Interviewer: The starting design is an 88-residue minibinder against a bacterial protein annotated as D-fructose-6-phosphate amidotransferase.

The target sequence is: MKVYIVADITVHDPETYQKYIEQVPATVTKYGGHYLVRAGKVTGGAEGWQPQGRLVIIEFPGQQAYERWKNSDEYQTIAKIRESASTSRAFLAEGFEASGS

The binder starts as: SMNGMLSPAFVRAIARERKQLVRRMERAGLEADAEYLSLLTSEFEEAKTAAEQRKVVQYLVRFLDRVAEREGDREARRIAEILKRVLA

Co-folded model of the target and the binder:
């Protein structure tokens, strides 16, 4: 079952954050993930709920792939860059799969 | 000069130029550059004070200068030069 990490990222130090942007895609790809939403202005949407910052959505083929990525040394190293340059809120959501399979 | 907020007409004109550059970067496989330019564009449009606008313009100039030098991109150079005059 595919899983989706959904993140709302407020950038405080754009130049430091740029270093994270340059390095993180390779770590995502290594563990079988790929971006569905890769930041940018969110437009429209329902009243009362929108991300406060940049919306990021990354798809992984399963919970185990996500956990391997999140706990990897290469991602943990670059995650410190993101943490120093931004404030984020994130959650993991399970994808939809028809139960009548 | 960045003594006050930039006019809405100027902001829109710069926004159009940056959109074209983002699309070119995406077609060229410069995805990290395109993402960073999109970040700075959003901050430029969302800035609420002259000080915030000035800071974002400084980030844009530094970034566009690097792109112009690295890629030989004439449009990045042109936009950077326009923005440098605003900072002066």
């Amino acid at each position: 079952m595919k899983v989706y990490i959904v993140a709302d990222i407020t950038v405080h130090d754009p130049e430091t954050y740029q270093k994270y942007i340059e390095q993180v895609p390779a770590t995502v790809t290594k563990y079988g993930g790929h971006y569905l939403v890769r930041a940018g202005k969110v437009t429209g949407g329902a009243e009362g709920w929108q991300p406060q910052g940049r919306l990021v959505i990354i798809e992984f083929p399963g919970q185990q792939a996500y956990e391997r990525w999140k706990n990897s040394d290469e991602y943990q190293t670059i995650a410190k860059i993101r943490e120093s340059a931004s404030t984020s809120r994130a959650f993991l959501a399970e994808g939809f799969e028809a139960s009548g399979s | 000069s960045m003594n006050g907020m930039l006019s809405p007409a100027f902001v829109r004109a710069i926004a159009r130029e940056r959109k074209q550059l983002v699309r070119r970067m995406e077609r060229a496989g410069l995805e990290a550059d395109a993402e960073y330019l999109s970040l700075l564009t959003s901050e430029f449009e969302e800035a609420k004070t002259a000080a915030e606008q000035r800071k974002v313009v400084q980030y844009l100039v530094r970034f566009l200068d690097r792109v112009a030098e690295r890629e030989g991109d004439r449009e990045a150079r042109r936009i950077a030069e326009i923005l440098k005059r605003v900072l002066a």

How does it sit?

Designer: Its second and third helices face the target. On helix 2, the binder's Y36 lies against target P14, Q18 and I21, L39 against V11 and R54, L40 against P14, and A32 against E22. Binder E31 and E35 form salt bridges with target R38, and E35 also touches I21. On helix 3, Y59 rests on target P14 and E15, R62 pairs with E15, and R66 hydrogen-bonds to Q18. All structures and binding effects here are predictions from evaluating modelled interfaces, not measurements.

Interviewer: Mutations are in the binder, and the baseline is the best design so far. How does the A32V variant fare against it?

Designer: Far worse, by prediction. Alanine's methyl group sits against target E22, and with valine the model finds no reliable placement for the binder. Valine branches right beside the backbone, which may suit this helical position poorly.

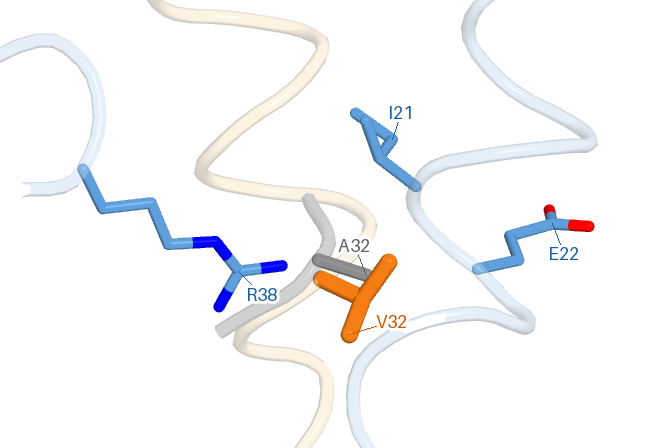
A32V near target I21, E22 and R38, with the old side chain gray, the new one orange and target residues blue. In every panel, a dashed line is a polar contact in that particular model; the discussion ignores those that don't recur across predictions.

Interviewer: Does E31R/S42Q impair binding?

Designer: Yes, predicted binding is impaired. Arginine replaces the salt bridge to target R38 with a glancing contact between like charges. Q42 only brushes target A39, where serine had no stable partner. The charge reversal is a plausible cause, though the mutations aren't separated.

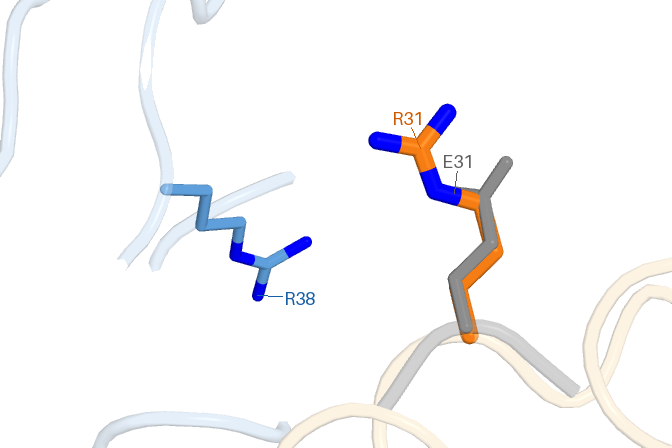
E31R beside target R38.

Interviewer: Would R62Q be worth keeping?

Designer: No, computed binding declines. Glutamine is polar but neutral, so it cannot reproduce the salt bridge to target E15, and the binder's placement becomes uncertain. A positive charge seems useful here.

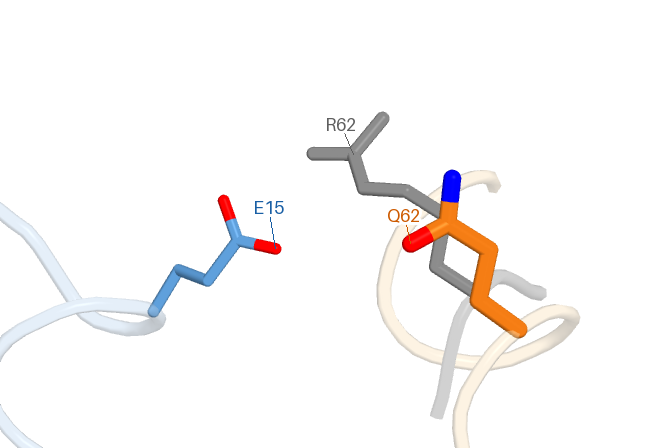
R62Q beside target E15.

Interviewer: Weaker or stronger with Y59R?

Designer: Much weaker, as modelled. Tyrosine covers target P14 and E15, whereas the arginine variant has no dependable pose. Although arginine could pair with E15, a flat ring against the proline probably matters more.

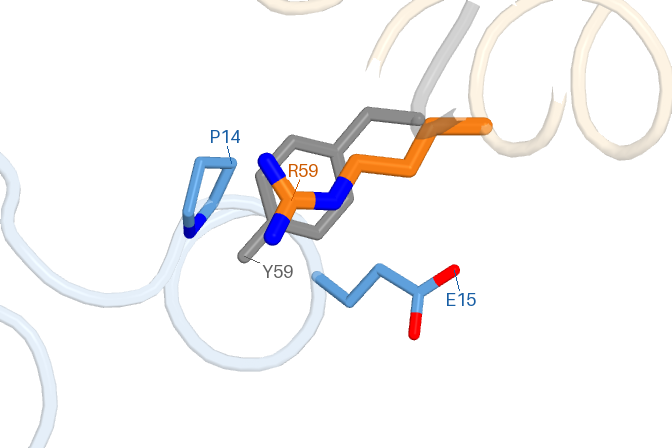
Y59R near target P14 and E15.

Interviewer: Does E31S/L39Y reduce affinity?

Designer: Yes, predicted affinity falls sharply, and the complex is poorly defined. Serine gives up the charge pairing with target R38, while tyrosine puts a large ring where leucine fits against V11 and R54. Either could contribute.

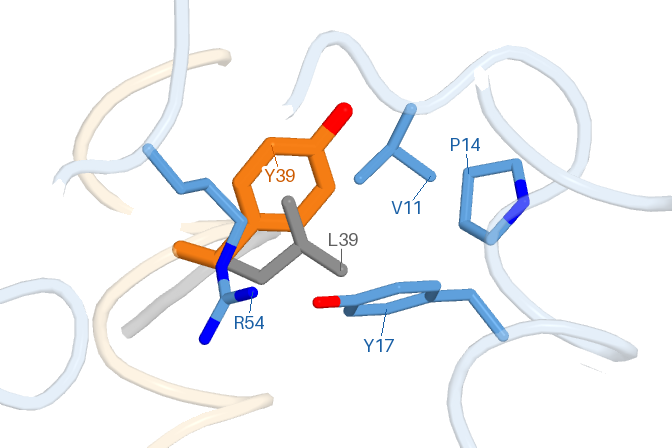
L39Y among target V11, P14, Y17 and R54.

Interviewer: How does S42W/Y59Q compare with the baseline?

Designer: It is predicted to fare far worse, with no convincing bound arrangement. Tryptophan adds bulk at a position without a lasting contact, and glutamine removes the ring over target P14 and E15. That ring loss echoes Y59R, but tryptophan may share the blame.

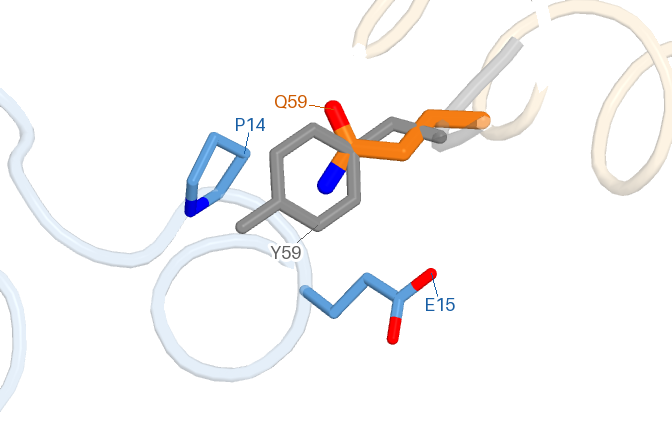
Y59Q near target P14 and E15.

Interviewer: Is binding impaired by L39V/Y59L?

Designer: Yes, it is weaker in the model. V39 keeps target V11 and R54 and adds P14 and Y17, and binder E43 now meets P14. However, L59 holds only E15, losing tyrosine's contact with the proline. The new contacts apparently don't compensate.

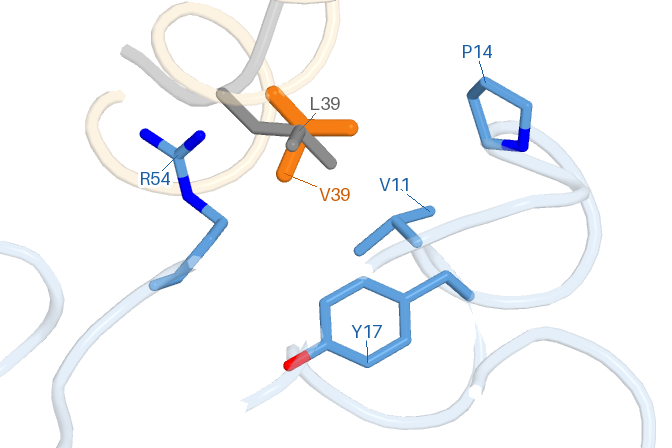
L39V among target V11, P14, Y17 and R54.

Interviewer: If S38Q/L39Y were adopted, would it be worth keeping?

Designer: No, expected binding drops steeply, and no trustworthy pose emerges. The binder's S38 only grazes target R54, so it has little contact to lose. Tyrosine again replaces the leucine against V11 and R54, which makes crowding there a suspect.

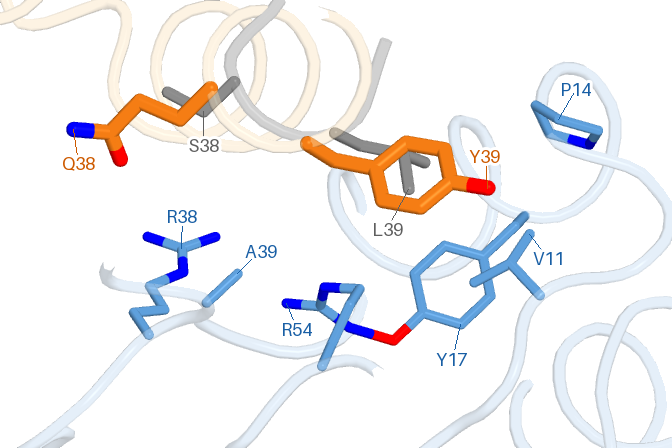
S38Q/L39Y near target V11, P14, Y17, R38, A39 and R54.

Interviewer: Weaker or stronger with R18L/Q20R?

Designer: Stronger, by prediction, so this becomes the baseline. Both positions are on the binder's helix 1, and neither makes a sustained target contact before or after. The contacts don't explain the gain; an effect on the binder's own fold is only a guess.

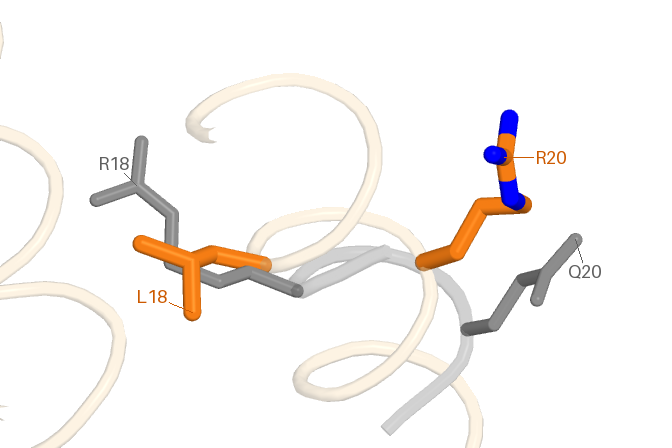
R18L/Q20R, with no target residue close enough to be drawn.

Interviewer: Does Y36F/R66Y lower affinity?

Designer: Yes, computed affinity is far lower, and the pose is unreliable. Phenylalanine keeps the ring that lies on target P14, Q18 and I21 but lacks the hydroxyl. Meanwhile, tyrosine replaces the arginine that hydrogen-bonds to Q18. I can't assign the loss to either alone.

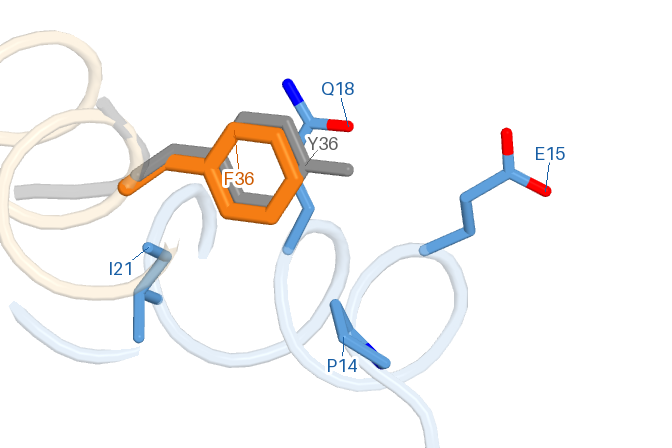
Y36F near target P14, E15, Q18 and I21.

Interviewer: How does E31D/L39Y fare?

Designer: Far worse in the prediction, without a settled placement. In this baseline E31 is only in light contact with target R38, and aspartate preserves its charge. L39 touches target V11, P14 and R54. Three different companion mutations now give the same result with L39Y, pointing toward the tyrosine.

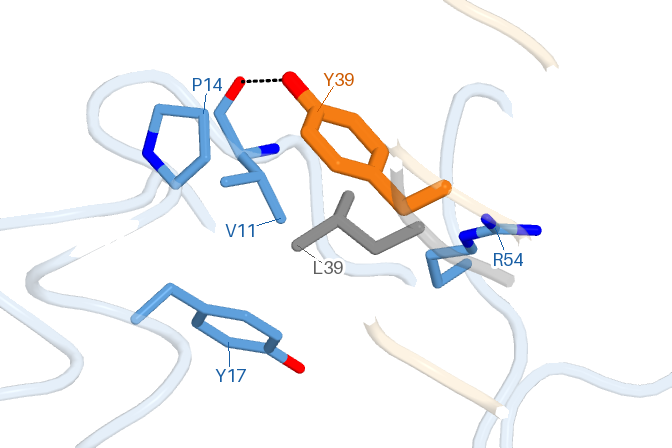
L39Y among target V11, P14, Y17 and R54.

Interviewer: Does Y36L impair binding?

Designer: Yes, predicted binding suffers badly, and the model cannot place the binder with confidence. This mutation stands alone, so position 36 matters. Leucine is hydrophobic, but presumably cannot match tyrosine's broad, hydroxyl-tipped ring across target P14, Q18 and I21.

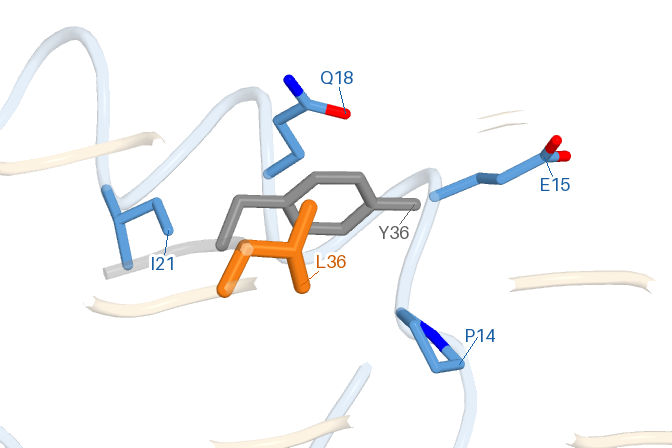
Y36L near target P14, E15, Q18 and I21.

Interviewer: Would A32E/Y36H be worth adopting?

Designer: No, modelled binding declines greatly, leaving no clear pose. Glutamate puts an acid where alanine touches the acidic target E22. Histidine offers P14, Q18 and I21 a smaller, more polar ring. Given Y36L, losing tyrosine could be enough.

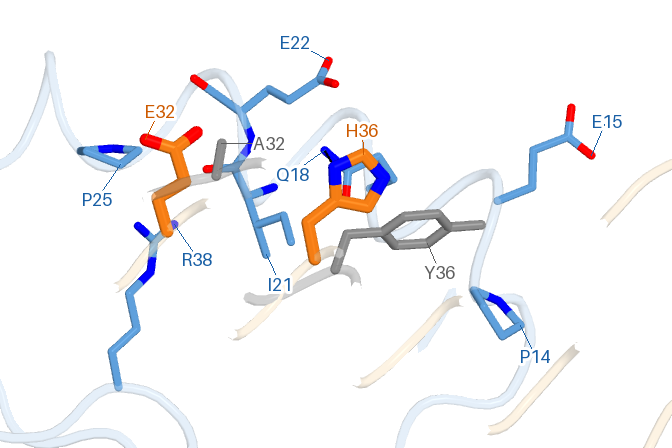
A32E/Y36H near target P14, E15, Q18, I21, E22, P25 and R38.

Interviewer: Weaker or stronger with E31Q/L39F?

Designer: Predicted to be much weaker, again with an uncertain placement. Glutamine neutralizes a residue that only skims target R38. Phenylalanine replaces the leucine against V11, P14 and R54, and its resemblance to the tyrosine variants suggests that ring bulk is the trouble.

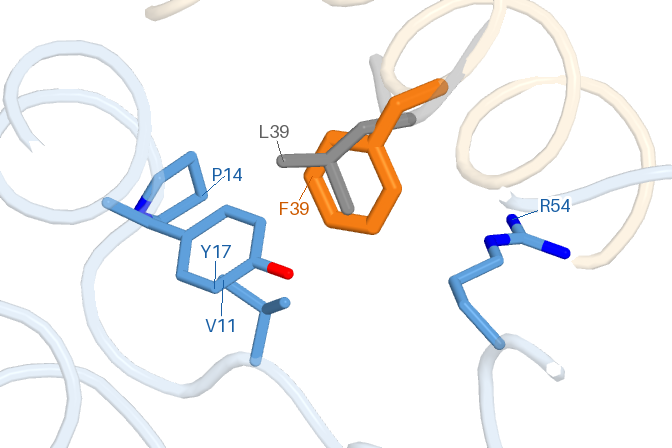
L39F among target V11, P14, Y17 and R54.

Interviewer: Does S42D/Q58E reduce affinity?

Designer: No, predicted affinity increases, and both mutations join the baseline. Serine hardly reaches target R54, while aspartate forms a salt bridge with it. Position 58, on helix 3, has no regular target contact either way. The new charge pair is the likelier explanation, though it isn't isolated.

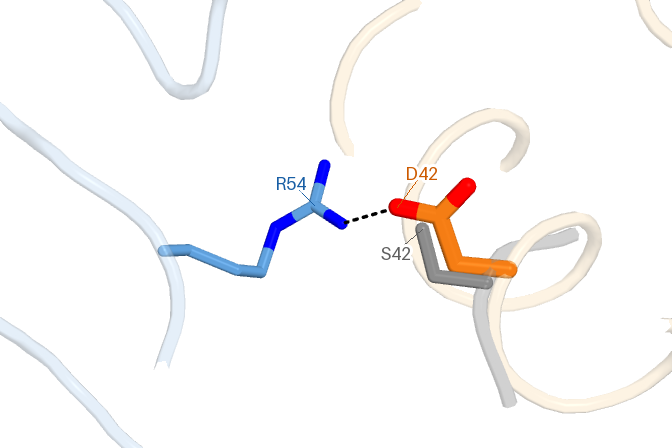
S42D beside target R54.

Interviewer: How does R16E/E31L compare?

Designer: About equally in the model, so the baseline stays. Binder position 16, on helix 1, remains without a stable target partner. E31 has its salt bridge to target R38 in this baseline, and leucine leaves only a faint contact. That bridge seems dispensable, unless R16E offsets its loss.

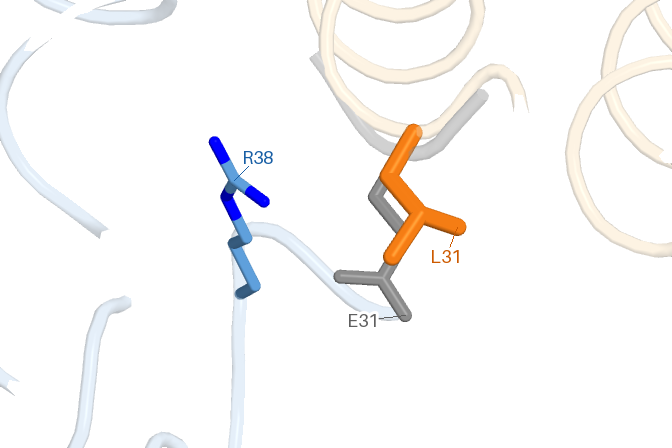
E31L beside target R38.

Interviewer: Does E43M impair binding?

Designer: No, it improves predicted binding and is carried forward. Glutamate only brushes target V11, whereas methionine settles against P14. A flexible, nonpolar side chain probably suits this hydrophobic patch better than a charge does.

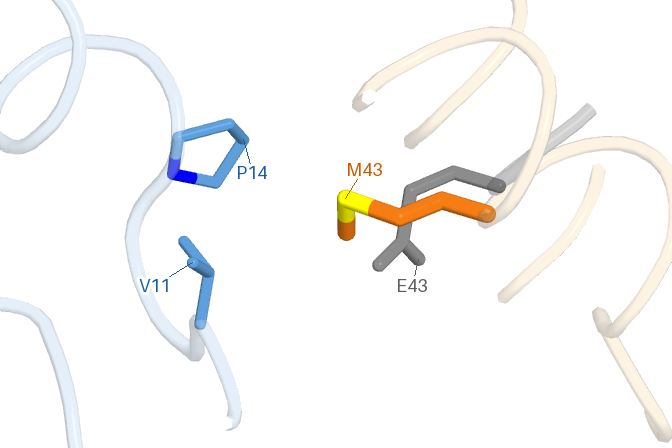
E43M near target V11 and P14.

Interviewer: If A32D/D73S were adopted, would it be worth keeping?

Designer: Not especially; computed binding barely changes, and the baseline stands. D32 trades alanine's contact with target E22 for one with I21 and a salt bridge to R38. Binder E35 gains a backbone hydrogen bond to target R54, while position 73, in a loop, makes no persistent contact before or after. Position 32 can evidently hold more than alanine, but the new contacts bring no net gain.

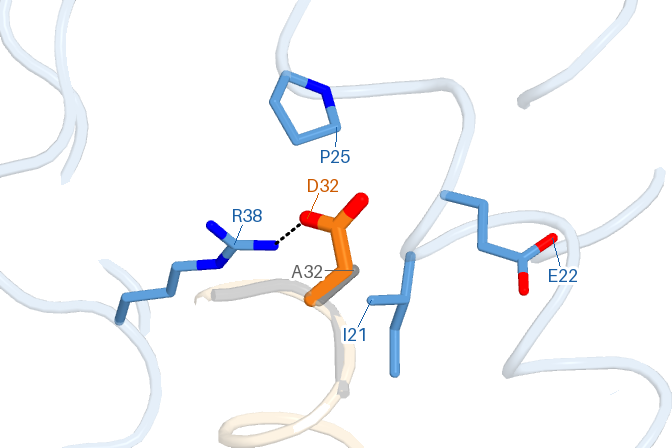
A32D near target I21, E22, P25 and R38.

Interviewer: Weaker or stronger with A32H/Y36S?

Designer: Far weaker, by prediction. H32 keeps target E22 and adds P25, but S36 retains only Q18, giving up P14 and I21. Binder E31 also loses its bridge to target R38. The missing tyrosine is the likely main cost, though histidine may contribute.

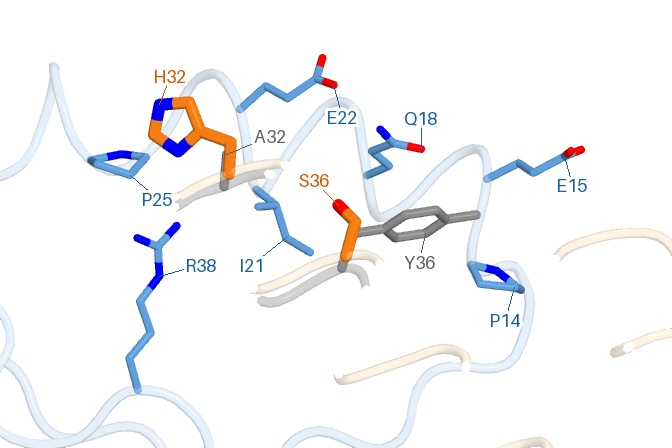
A32H/Y36S near target P14, E15, Q18, I21, E22, P25 and R38.

Interviewer: Which design is best overall?

Designer: The one carrying R18L/Q20R/S42D/E43M/Q58E. Its predicted binding is far better than the start's, and its interface is modelled with confidence. Besides the D42 and M43 contacts, binder S38 hydrogen-bonds to target R54, while R66's starting bond to Q18 is no longer evident.

Its sequence is: SMNGMLSPAFVRAIARELKRLVRRMERAGLEADAEYLSLLTDMFEEAKTAAEQRKVVEYLVRFLDRVAEREGDREARRIAEILKRVLA

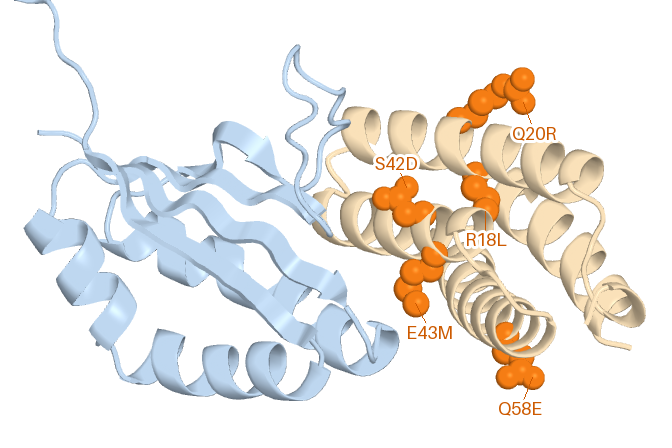
The final complex, with the target pale blue, the binder pale orange and side chains that differ from the start as orange spheres.

Interviewer: What does this target want from a binder?

Designer: The predictions favor close nonpolar packing around target P14, V11 and I21. On the binder, that means tyrosines at 36 and 59, leucines at 39 and 40, and methionine at 43. Around that patch they favor complementary charges: R62 for target E15, D42 for R54, and E35 for R38, although E35 and L40 are never varied. Position 31 seems more forgiving, and 32 accepts alanine or aspartate. They argue against replacing either tyrosine, neutralizing R62 or putting valine at 32 and, on the evidence of paired mutations, against an aromatic ring at 39 or a positive charge at 31.